# A nanobody interface with a bacterial GIY-YIG domain-containing protein

The target is a GIY-YIG domain-containing protein from bacteria.

Target sequence: MYKVYILVSQKDGSLYTGVTEDLIERLKAHNSGSSKYSSSKRPFKIAWYCVFKDKLKALQFEKYLKQGSGFAFARKHLI

Starting nanobody sequence: QVQLVESGGGLVQAGGSLRLSCAASGFTFSGYQMGWYRQAPGKQRELVAAIHPGGITDYADFVEGRFTISRGNAKNTVYLQMNSLSVEDTAVYYCATPLVTRGGEIIEYWGQGTQVTVSS

Modelled complex:
């Protein structure tokens, strides 16, 4: 099962989108400072997630959420 | 309070059809994935179908095109149309939703279930 997720930075409200098989472990990694991209924005909370059976559908949905139209969709409908 | 209430179960002959409904309340329905699961006696609960925000669907392999999940966001209701039912489809059917609390915790809410019994 593949989880597509959106995190929200508690410092500046910015969003991070990803996909993982273990969302709790991934959140810990984002908050532990092991990621250069997220280090200046810690801590994060989970804002939203969904669960896909099909990996390709999960990856396509993640890609959609990272695009301009998908980002607007997420801000309007998901968070 | 999050609440999920299934309905539409019952007794049906093999080859027949049923439509299950799950009325949802206590959360912003349109923003969350909804799922149907089933549990037969002595078996573990298994995914039947899921519908994501934006209408993307997932089905278990055993569905084989026989079932259709849909959602009515205006009615806060998710549906499962089940066609070509067989005895192997006999189970309690549950709806469920993966939610996030205000504190950022993931949680799963489940309905009480509705019995589907398929007779040969």
């Amino acid at each position: 099962m593949y989880k597509v997720y959106i995190l929200v930075s508690q410092k500046d409200g910015s969003l991070y989108t990803g996909v993982t098989e273990d969302l709790i472990e991934r959140l810990k990694a984002h908050n532990s400072g092991s990621s250069k991209y997220s280090s200046s924005k810690r801590p994060f909370k989970i804002a939203w997630y969904c669960v896909f059976k099909d990996k390709l559908k999960a990856l396509q949905f993640e890609k959609y959420l990272k695009q301009g139209s998908g980002f607007a969709f997420a801000r309007k409908h998901l968070i | 309070q999050v609440q999920l209430v299934e309905s539409g179960g019952g007794l049906v002959q093999a080859g027949g059809s049923l439509r299950l409904s799950c009325a949802a309340s206590g959360f912003t329905f349109s923003g969350y994935q909804m799922g149907w699961y089933r549990q037969a006696p002595g078996k573990q609960r298994e995914l039947v179908a899921a519908i994501h925000p934006g209408g993307i669907t997932d089905y278990a392999d055993f569905v084989e095109g026989r079932f259709t999940i849909s959602r009515g966001n205006a009615k806060n209701t998710v549906y499962l149309q089940m066609n070509s039912l067989s005895v192997e489809d006999t189970a309690v059917y549950y709806c469920a939703t993966p939610l996030v609390t205000r504190g950022g915790e993931i949680i799963e809410y489940w309905g009480q279930g509705t019995q589907v019994t398929v007779s040969s």

All structures and outcomes here are computational predictions, and none has been measured in a laboratory.

## The CDR2 edge and the CDR3 loop

The first candidate puts glutamate in place of Asp58 in the binder's CDR2 and tryptophan in place of Gly104 in CDR3 (numbering is sequential along each chain). It is predicted to bind far worse than the starting design, which remains the baseline, the best design so far. Asp58 rests against target Lys53 and hydrogen-bonds to its backbone, while Gly104 only grazes target Lys45 and Ile46. The edited binder cannot be placed reliably on the target, and this candidate does not separate the effects of the two edits.

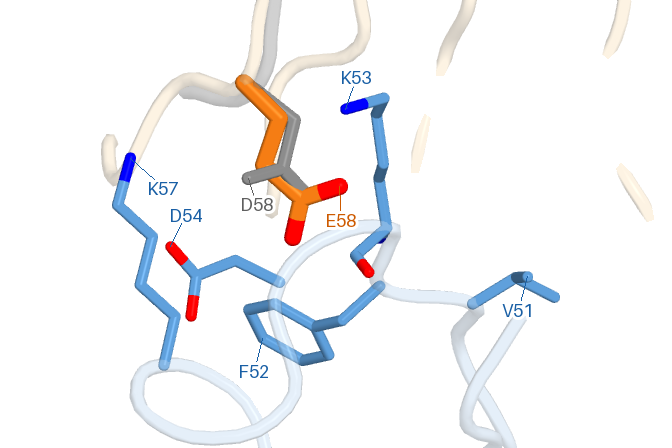
Glutamate in place of Asp58, overlaid on the baseline pose near target Phe52, Lys53, Asp54 and Lys57, with the old side chain gray, the new one orange and target residues blue. These views use one predicted model apiece and draw its polar contacts as dashes; the text follows the consensus of the predictions, so the two can differ.

Serine in place of Gly104, on its own, is predicted to be strongly deleterious. No dependable binding pose emerges, and glycine's faint contacts with target Lys45 and Ile46 hardly explain so large a loss. Since serine is small, the loop may need a backbone conformation that only glycine adopts easily, or may have no room for a side chain here.

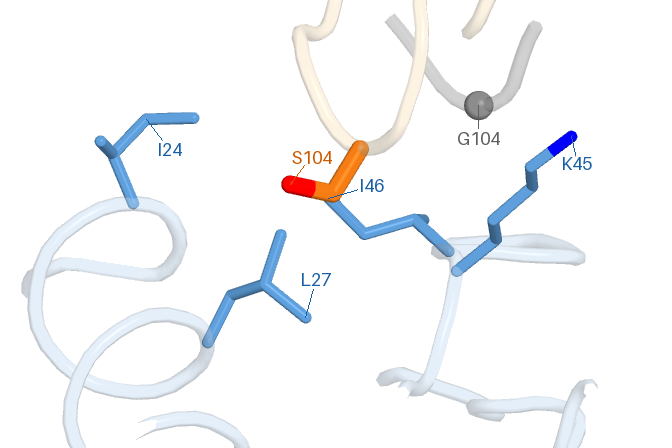
Serine in place of Gly104, overlaid on the baseline pose beside target Ile24, Leu27, Lys45 and Ile46.

With aspartate in place of Pro98, the predicted effect is strongly negative. This CDR3 proline lies against the ring of target Tyr49, whereas the edited binder has no well-defined position on the target. Aspartate plausibly brings a charge to a largely nonpolar contact while releasing the constraint that proline places on the backbone.

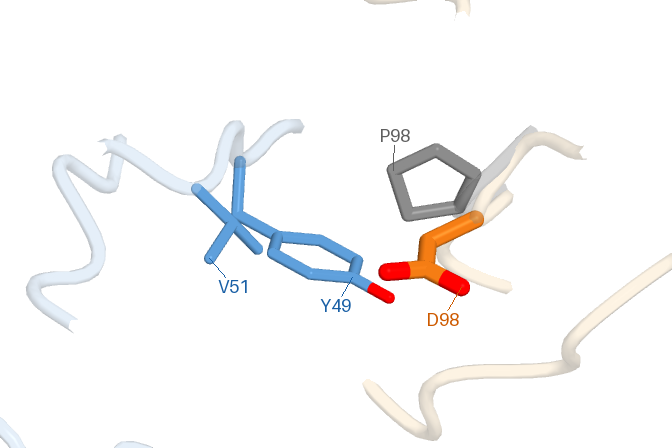
Aspartate in place of Pro98, overlaid on the baseline pose with target Tyr49 and Val51.

## The target strand from Ile46 to Tyr49

Serine in place of Gly31, in CDR1, is predicted to be neutral. It preserves the hydrogen bond from the binder's backbone to target Trp48 and adds one to the backbone of target His77. The new bond may do little more than replace one made to water, and the edit is not kept.

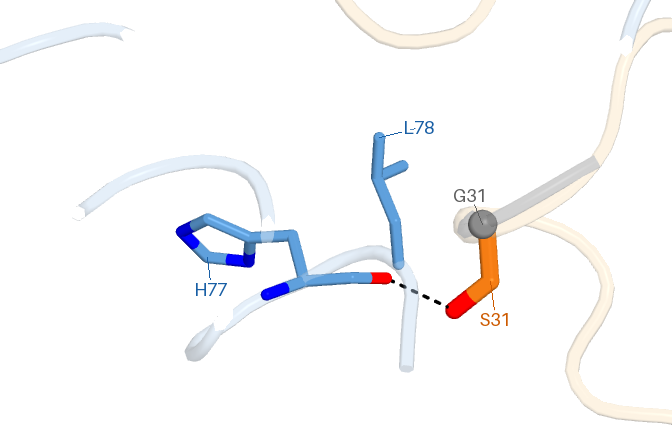
Serine in place of Gly31, next to target His77 and Leu78.

A candidate with leucine in place of both Val100 and Gly104 is expected to be a much weaker binder. In the baseline, Val100 sits along the target strand, touching Ile46, Ala47, Trp48 and Tyr49; after the edits, the arrangement of the complex is uncertain. Leucine might fit this surface poorly, but the loss of Gly104 could account for the whole result.

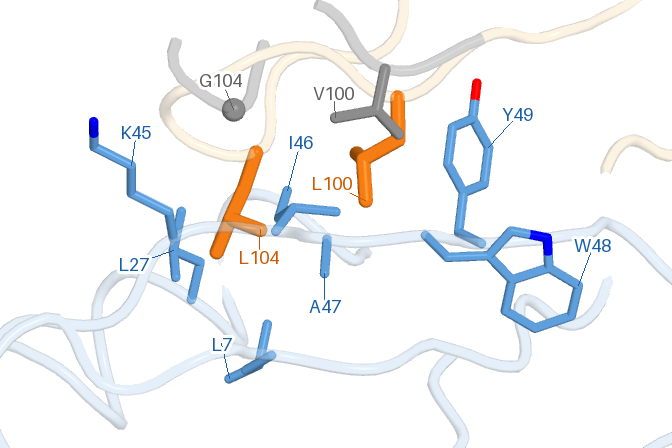
Leucine in place of Val100 and Gly104, overlaid on the baseline pose along target residues Lys45 to Tyr49.

Proline in place of Ile106, in CDR3, is predicted to strengthen binding, and this candidate becomes the baseline. Proline retains the isoleucine's contacts with target Ile24, Ile46 and Tyr49 and also reaches target Leu23, although binder Val100 loses touch with target Ala47. The compact ring seems to suit this hydrophobic patch between helix and strand, and it may also steady the loop.

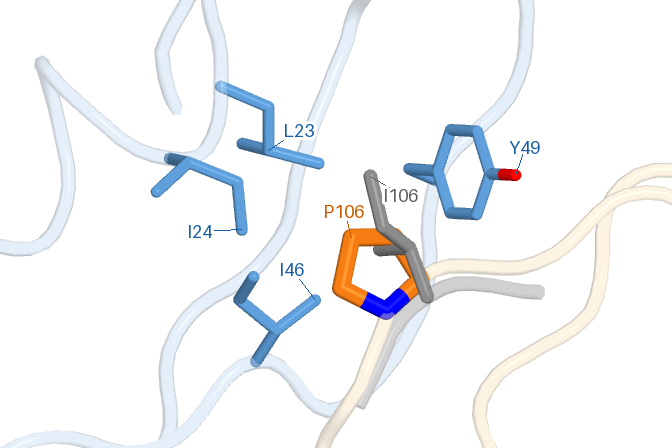
Proline in place of Ile106, among target Leu23, Ile24, Ile46 and Tyr49.

On this baseline, leucine in place of Gly104 is predicted to weaken binding greatly. Glycine makes only glancing contact with target Ile46, yet its replacement leaves no credible bound arrangement. That a small polar residue and a larger hydrophobic one fare alike suggests a requirement for glycine itself.

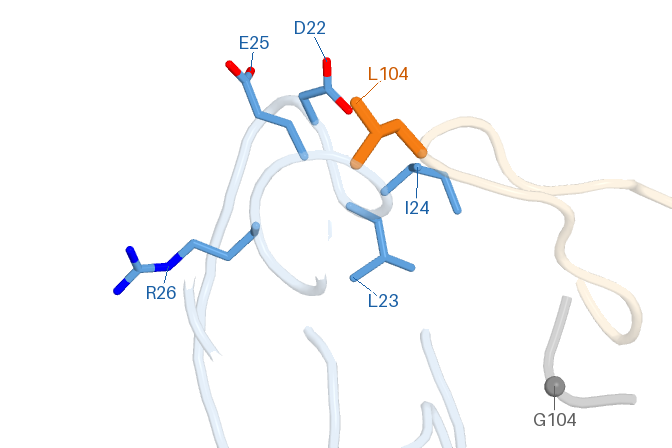
Leucine in place of Gly104, overlaid on the baseline pose near target residues Asp22 to Arg26.

## The target's Lys53 loop and neighboring aromatic residues

Leucine in place of Asp58 is predicted to be deleterious. In the current baseline, the aspartate leans on target Lys53 and hydrogen-bonds to the backbone of target Lys53 and Asp54, despite the latter's like charge. Leucine's side chain cannot form these bonds and merely brushes Lys53, and the backbone bond from binder Thr57 to target Lys57 also disappears. The polar network appears to be worth more than relief from the repulsion.

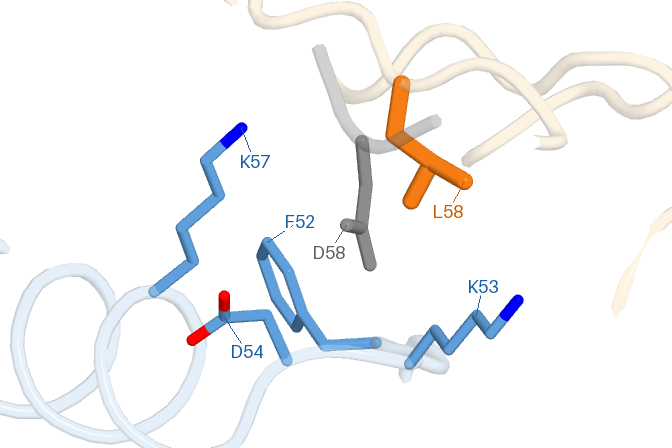
Leucine in place of Asp58, facing target Phe52, Lys53, Asp54 and Lys57.

Isoleucine in place of Tyr32 leaves predicted binding essentially unchanged. The CDR1 tyrosine lies against target Trp48, while isoleucine makes no lasting contact with the target. This aromatic contact therefore seems dispensable, but removing it brings no advantage, and the baseline stands.

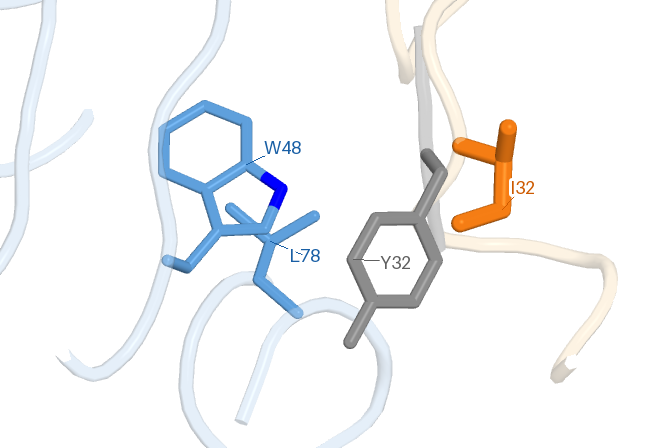
Isoleucine in place of Tyr32, near target Trp48 and Leu78.

The candidate with phenylalanine in place of Pro106 is predicted to bind far worse. Proline's fit against target Leu23, Ile24, Ile46 and Tyr49 gives way to a complex too uncertain to interpret. Because the patch accommodates both isoleucine and proline, the aromatic ring may simply be too bulky; hydrophobicity alone does not seem sufficient.

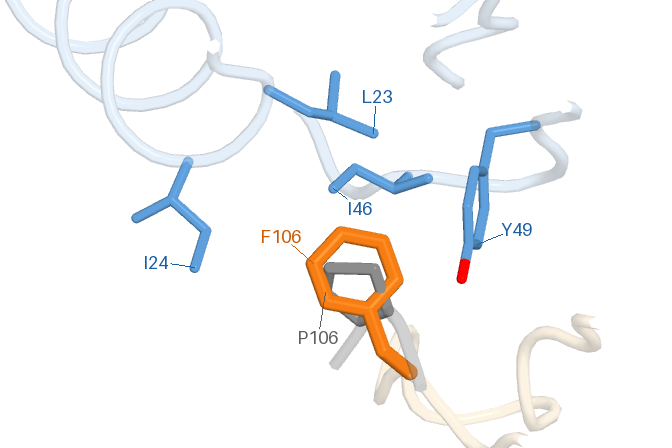
Phenylalanine in place of Pro106, with target Leu23, Ile24, Ile46 and Tyr49.

For tryptophan in place of His52, in CDR2, the predicted effect is neutral. The larger ring keeps the histidine's contacts with target Cys50 and Phe52 and extends to target Phe61. Nearby, binder Asp58 trades its hold on target Lys53 for contact and a salt bridge with target Lys57, and binder Thr57 loses its backbone bond to Lys57. The gains and losses may cancel, and the edit is not carried forward.

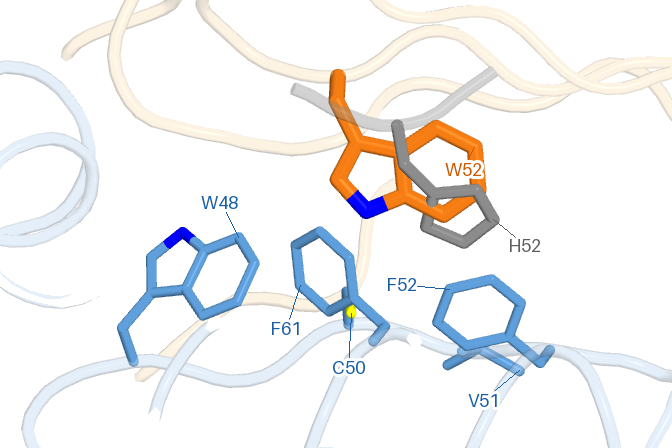
Tryptophan in place of His52, with target Trp48, Cys50, Val51, Phe52 and Phe61.

Arginine in place of Pro98 is predicted to be severely deleterious. Where proline meets target Tyr49, arginine yields no trustworthy picture of the interface. Opposite charges give the same outcome at this position, so the likelier cause is the loss of a compact, rigid, nonpolar residue.

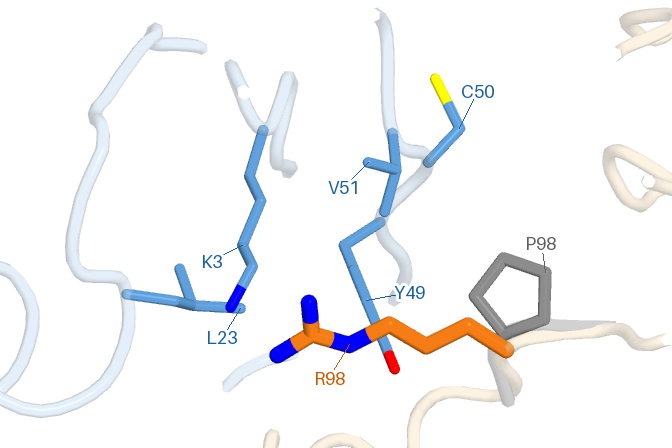
Arginine in place of Pro98, overlaid on the baseline pose near target Lys3, Leu23, Tyr49 and Val51.

Combining leucine in place of Gly104 with leucine in place of Ile107 has a strongly negative predicted effect. In the baseline, Gly104 skims target Ile46 and the backbone of Ile107 hydrogen-bonds to target Tyr49; the candidate has no settled pose. The edit at position 104 is already highly damaging alone, so little can be concluded about position 107.

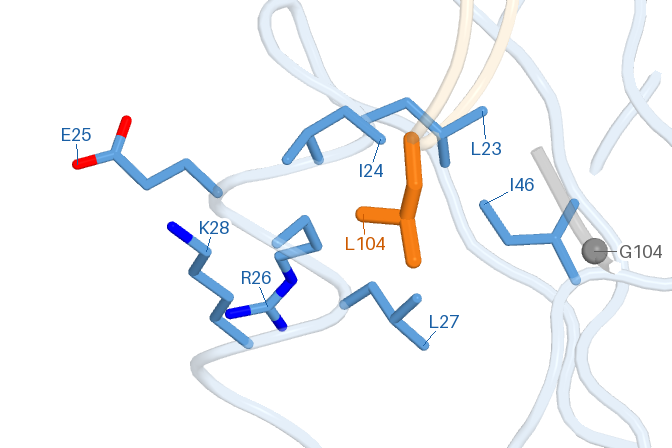
Leucine in place of Gly104, overlaid on the baseline pose beside target residues Leu23 to Lys28 and Ile46.

With glutamate in place of Thr57, the binder is predicted to bind about as well as the baseline, which is retained. Both residues hydrogen-bond to target Lys57 through their own backbone, which probably explains why the side chain matters so little. The added negative charge forms no salt bridge with the target.

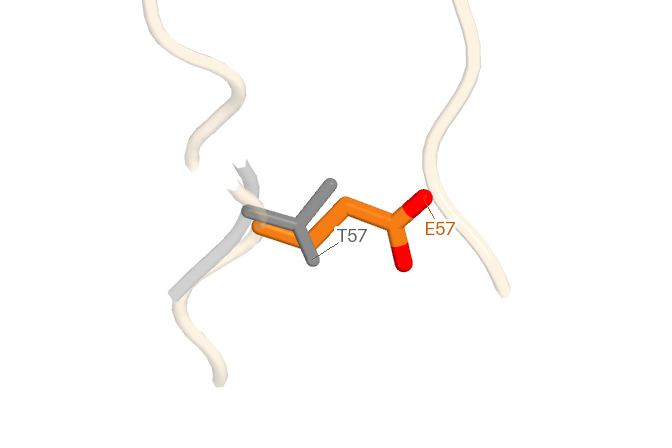
Glutamate in place of Thr57, with no target residue close enough to be drawn.

## The binder's loops and the margins of the site

Leucine in place of Gly54, together with aspartate in place of Gly55, is predicted to be beneficial, and both edits enter the baseline. Neither CDR2 glycine has a persistent target contact. Leu54 now lies against target Tyr64 and Phe73, while Asp55 remains without a partner. Binder Pro53 also gains contact with target Phe61, and binder Asp58 forms a salt bridge with target Lys57 while losing its bond to the backbone of target Asp54. Covering the aromatic surface with leucine is a plausible source of the gain, but neither edit is tested alone.

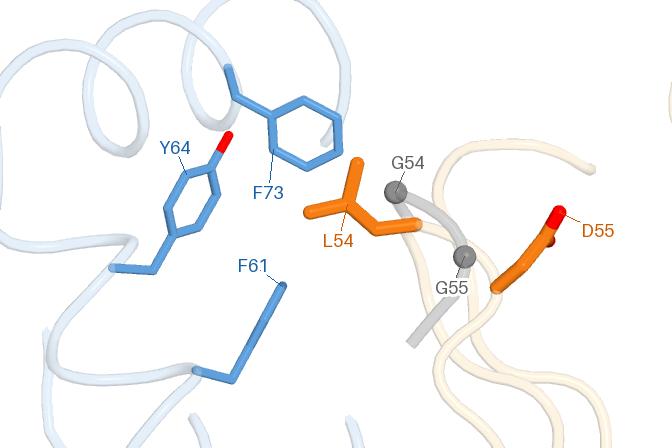
Leucine in place of Gly54 and aspartate in place of Gly55, near target Phe61, Tyr64 and Phe73.

The candidate with methionine in place of Gly103, in CDR3, is expected to be a stronger binder and becomes the baseline. Like glycine, methionine scarcely reaches target Lys45, so its own contacts do not explain the result. The new contacts arise in CDR2, between binder Leu54 and target Phe61 and between binder Ile56 and target Lys57, perhaps through a small shift in how the nanobody sits.

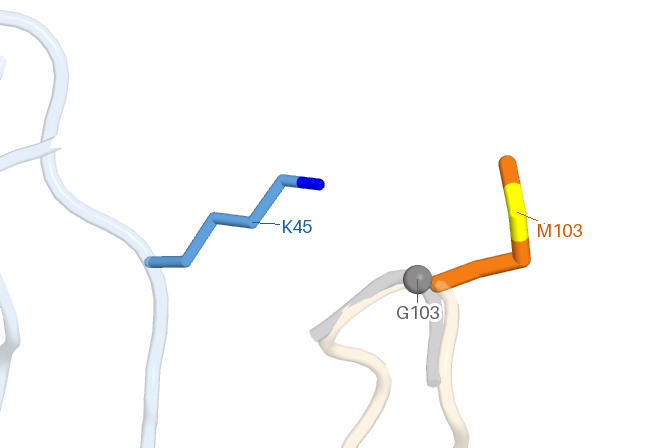
Methionine in place of Gly103, beside target Lys45.

Alanine in place of Gly31, paired with asparagine in place of Leu99, is predicted to weaken binding sharply. Gly31 supplies a backbone hydrogen bond to target Trp48, and Leu99 lightly touches target Tyr49; the contacts of their replacements cannot be assigned reliably. The earlier tolerance of serine at position 31 casts some suspicion on Asn99, which might disturb the shape of CDR3, but the two effects are not separated.

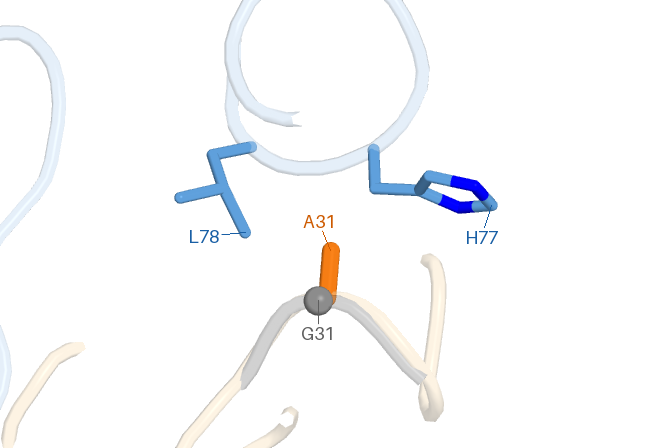
Alanine in place of Gly31, overlaid on the baseline pose near target His77 and Leu78.

With histidine in place of Tyr32 and valine in place of His52, the predicted effect is positive, and both edits are carried forward. His32 keeps only a trace of the contact with target Trp48. Val52 still meets target Cys50 and Phe52 but lacks the hydrogen bond that His52 makes to the backbone of target Val51 in the preceding baseline. Binder Asp58 gains contact with target Phe52 and recovers its bond to the backbone of target Asp54. Meanwhile, binder Pro53 and Leu54 part from target Phe61, and binder Ile56 from target Lys57. Better seating of Asp58 may contribute, but these mixed changes neither clearly explain the gain nor assign it to one edit.

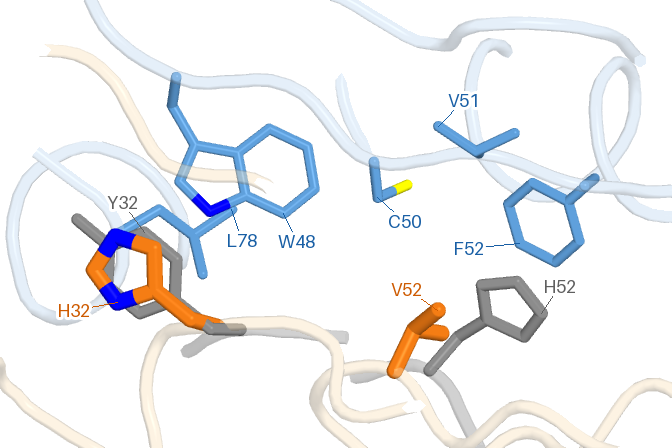
Valine in place of His52 and histidine in place of Tyr32, with target Trp48, Cys50, Val51, Phe52 and Leu78.

Isoleucine in place of Pro106, which restores the starting residue, is predicted to be deleterious and is not kept. Isoleucine holds on to target Ile46 and Tyr49 but no longer reaches target Leu23 and Ile24. Binder Arg102 gains a backbone hydrogen bond to target Lys45, whereas binder Ile107 loses its bond to target Tyr49 and binder Leu47 loses contact with target Lys53. Proline is thus preferred in two different backgrounds, possibly because it both fits the patch and positions the adjoining backbone.

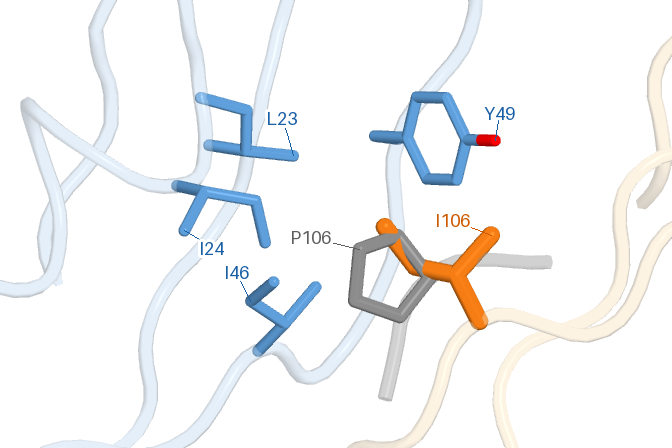
Isoleucine in place of Pro106, among target Leu23, Ile24, Ile46 and Tyr49.

## The interface as a whole

The best design carries His32, Val52, Leu54, Asp55, Met103 and Pro106. It is predicted to bind far better than the starting nanobody, and its modelled interface is well defined.

Final nanobody sequence: QVQLVESGGGLVQAGGSLRLSCAASGFTFSGHQMGWYRQAPGKQRELVAAIVPLDITDYADFVEGRFTISRGNAKNTVYLQMNSLSVEDTAVYYCATPLVTRMGEPIEYWGQGTQVTVSS

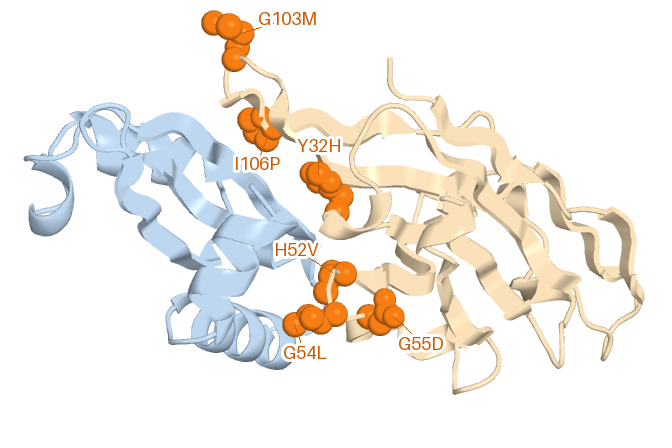
The whole final complex, with the target pale blue, the binder pale orange and the side chains that differ from the start shown as orange spheres.

The predictions favor a binder that covers the target strand from Ile46 to Phe52, and the helices beside it, with nonpolar side chains of modest size. In CDR3, Pro98 meets target Tyr49, Val100 lies along the strand, and Pro106 fits among target Leu23, Ile24, Ile46 and Tyr49. In CDR2, Val52 covers target Cys50 and Phe52, Pro53 meets target Trp48, Phe73 and Leu78, Leu54 reaches target Tyr64 and Phe73, and Ile56 touches target Phe61. The support for Val52 and Leu54 comes only from paired edits.

Polar contacts complete the favored interface. The binder's backbone at Gly31, Thr57 and Ile107 hydrogen-bonds to target Trp48, Lys57 and Tyr49, respectively. Binder Gln33 bonds to the backbone of target Val51, and the framework residues Leu47 and Asp61 engage target Lys53, the latter through a salt bridge. Binder position 58 appears to need a side chain, such as aspartate, that can accept hydrogen bonds from the target's backbone at Lys53 and Asp54.

The predictions argue against replacing binder Gly104, and against a charge at position 98, a bulky aromatic ring at 106 or leucine at 58. They tolerate the changes tried at binder positions 32, 52 and 57, and favor methionine over glycine at 103. Contact alone is therefore an incomplete guide: an added hydrogen bond can leave predicted binding unchanged, while a glycine that hardly meets the target can be among the most important residues to keep.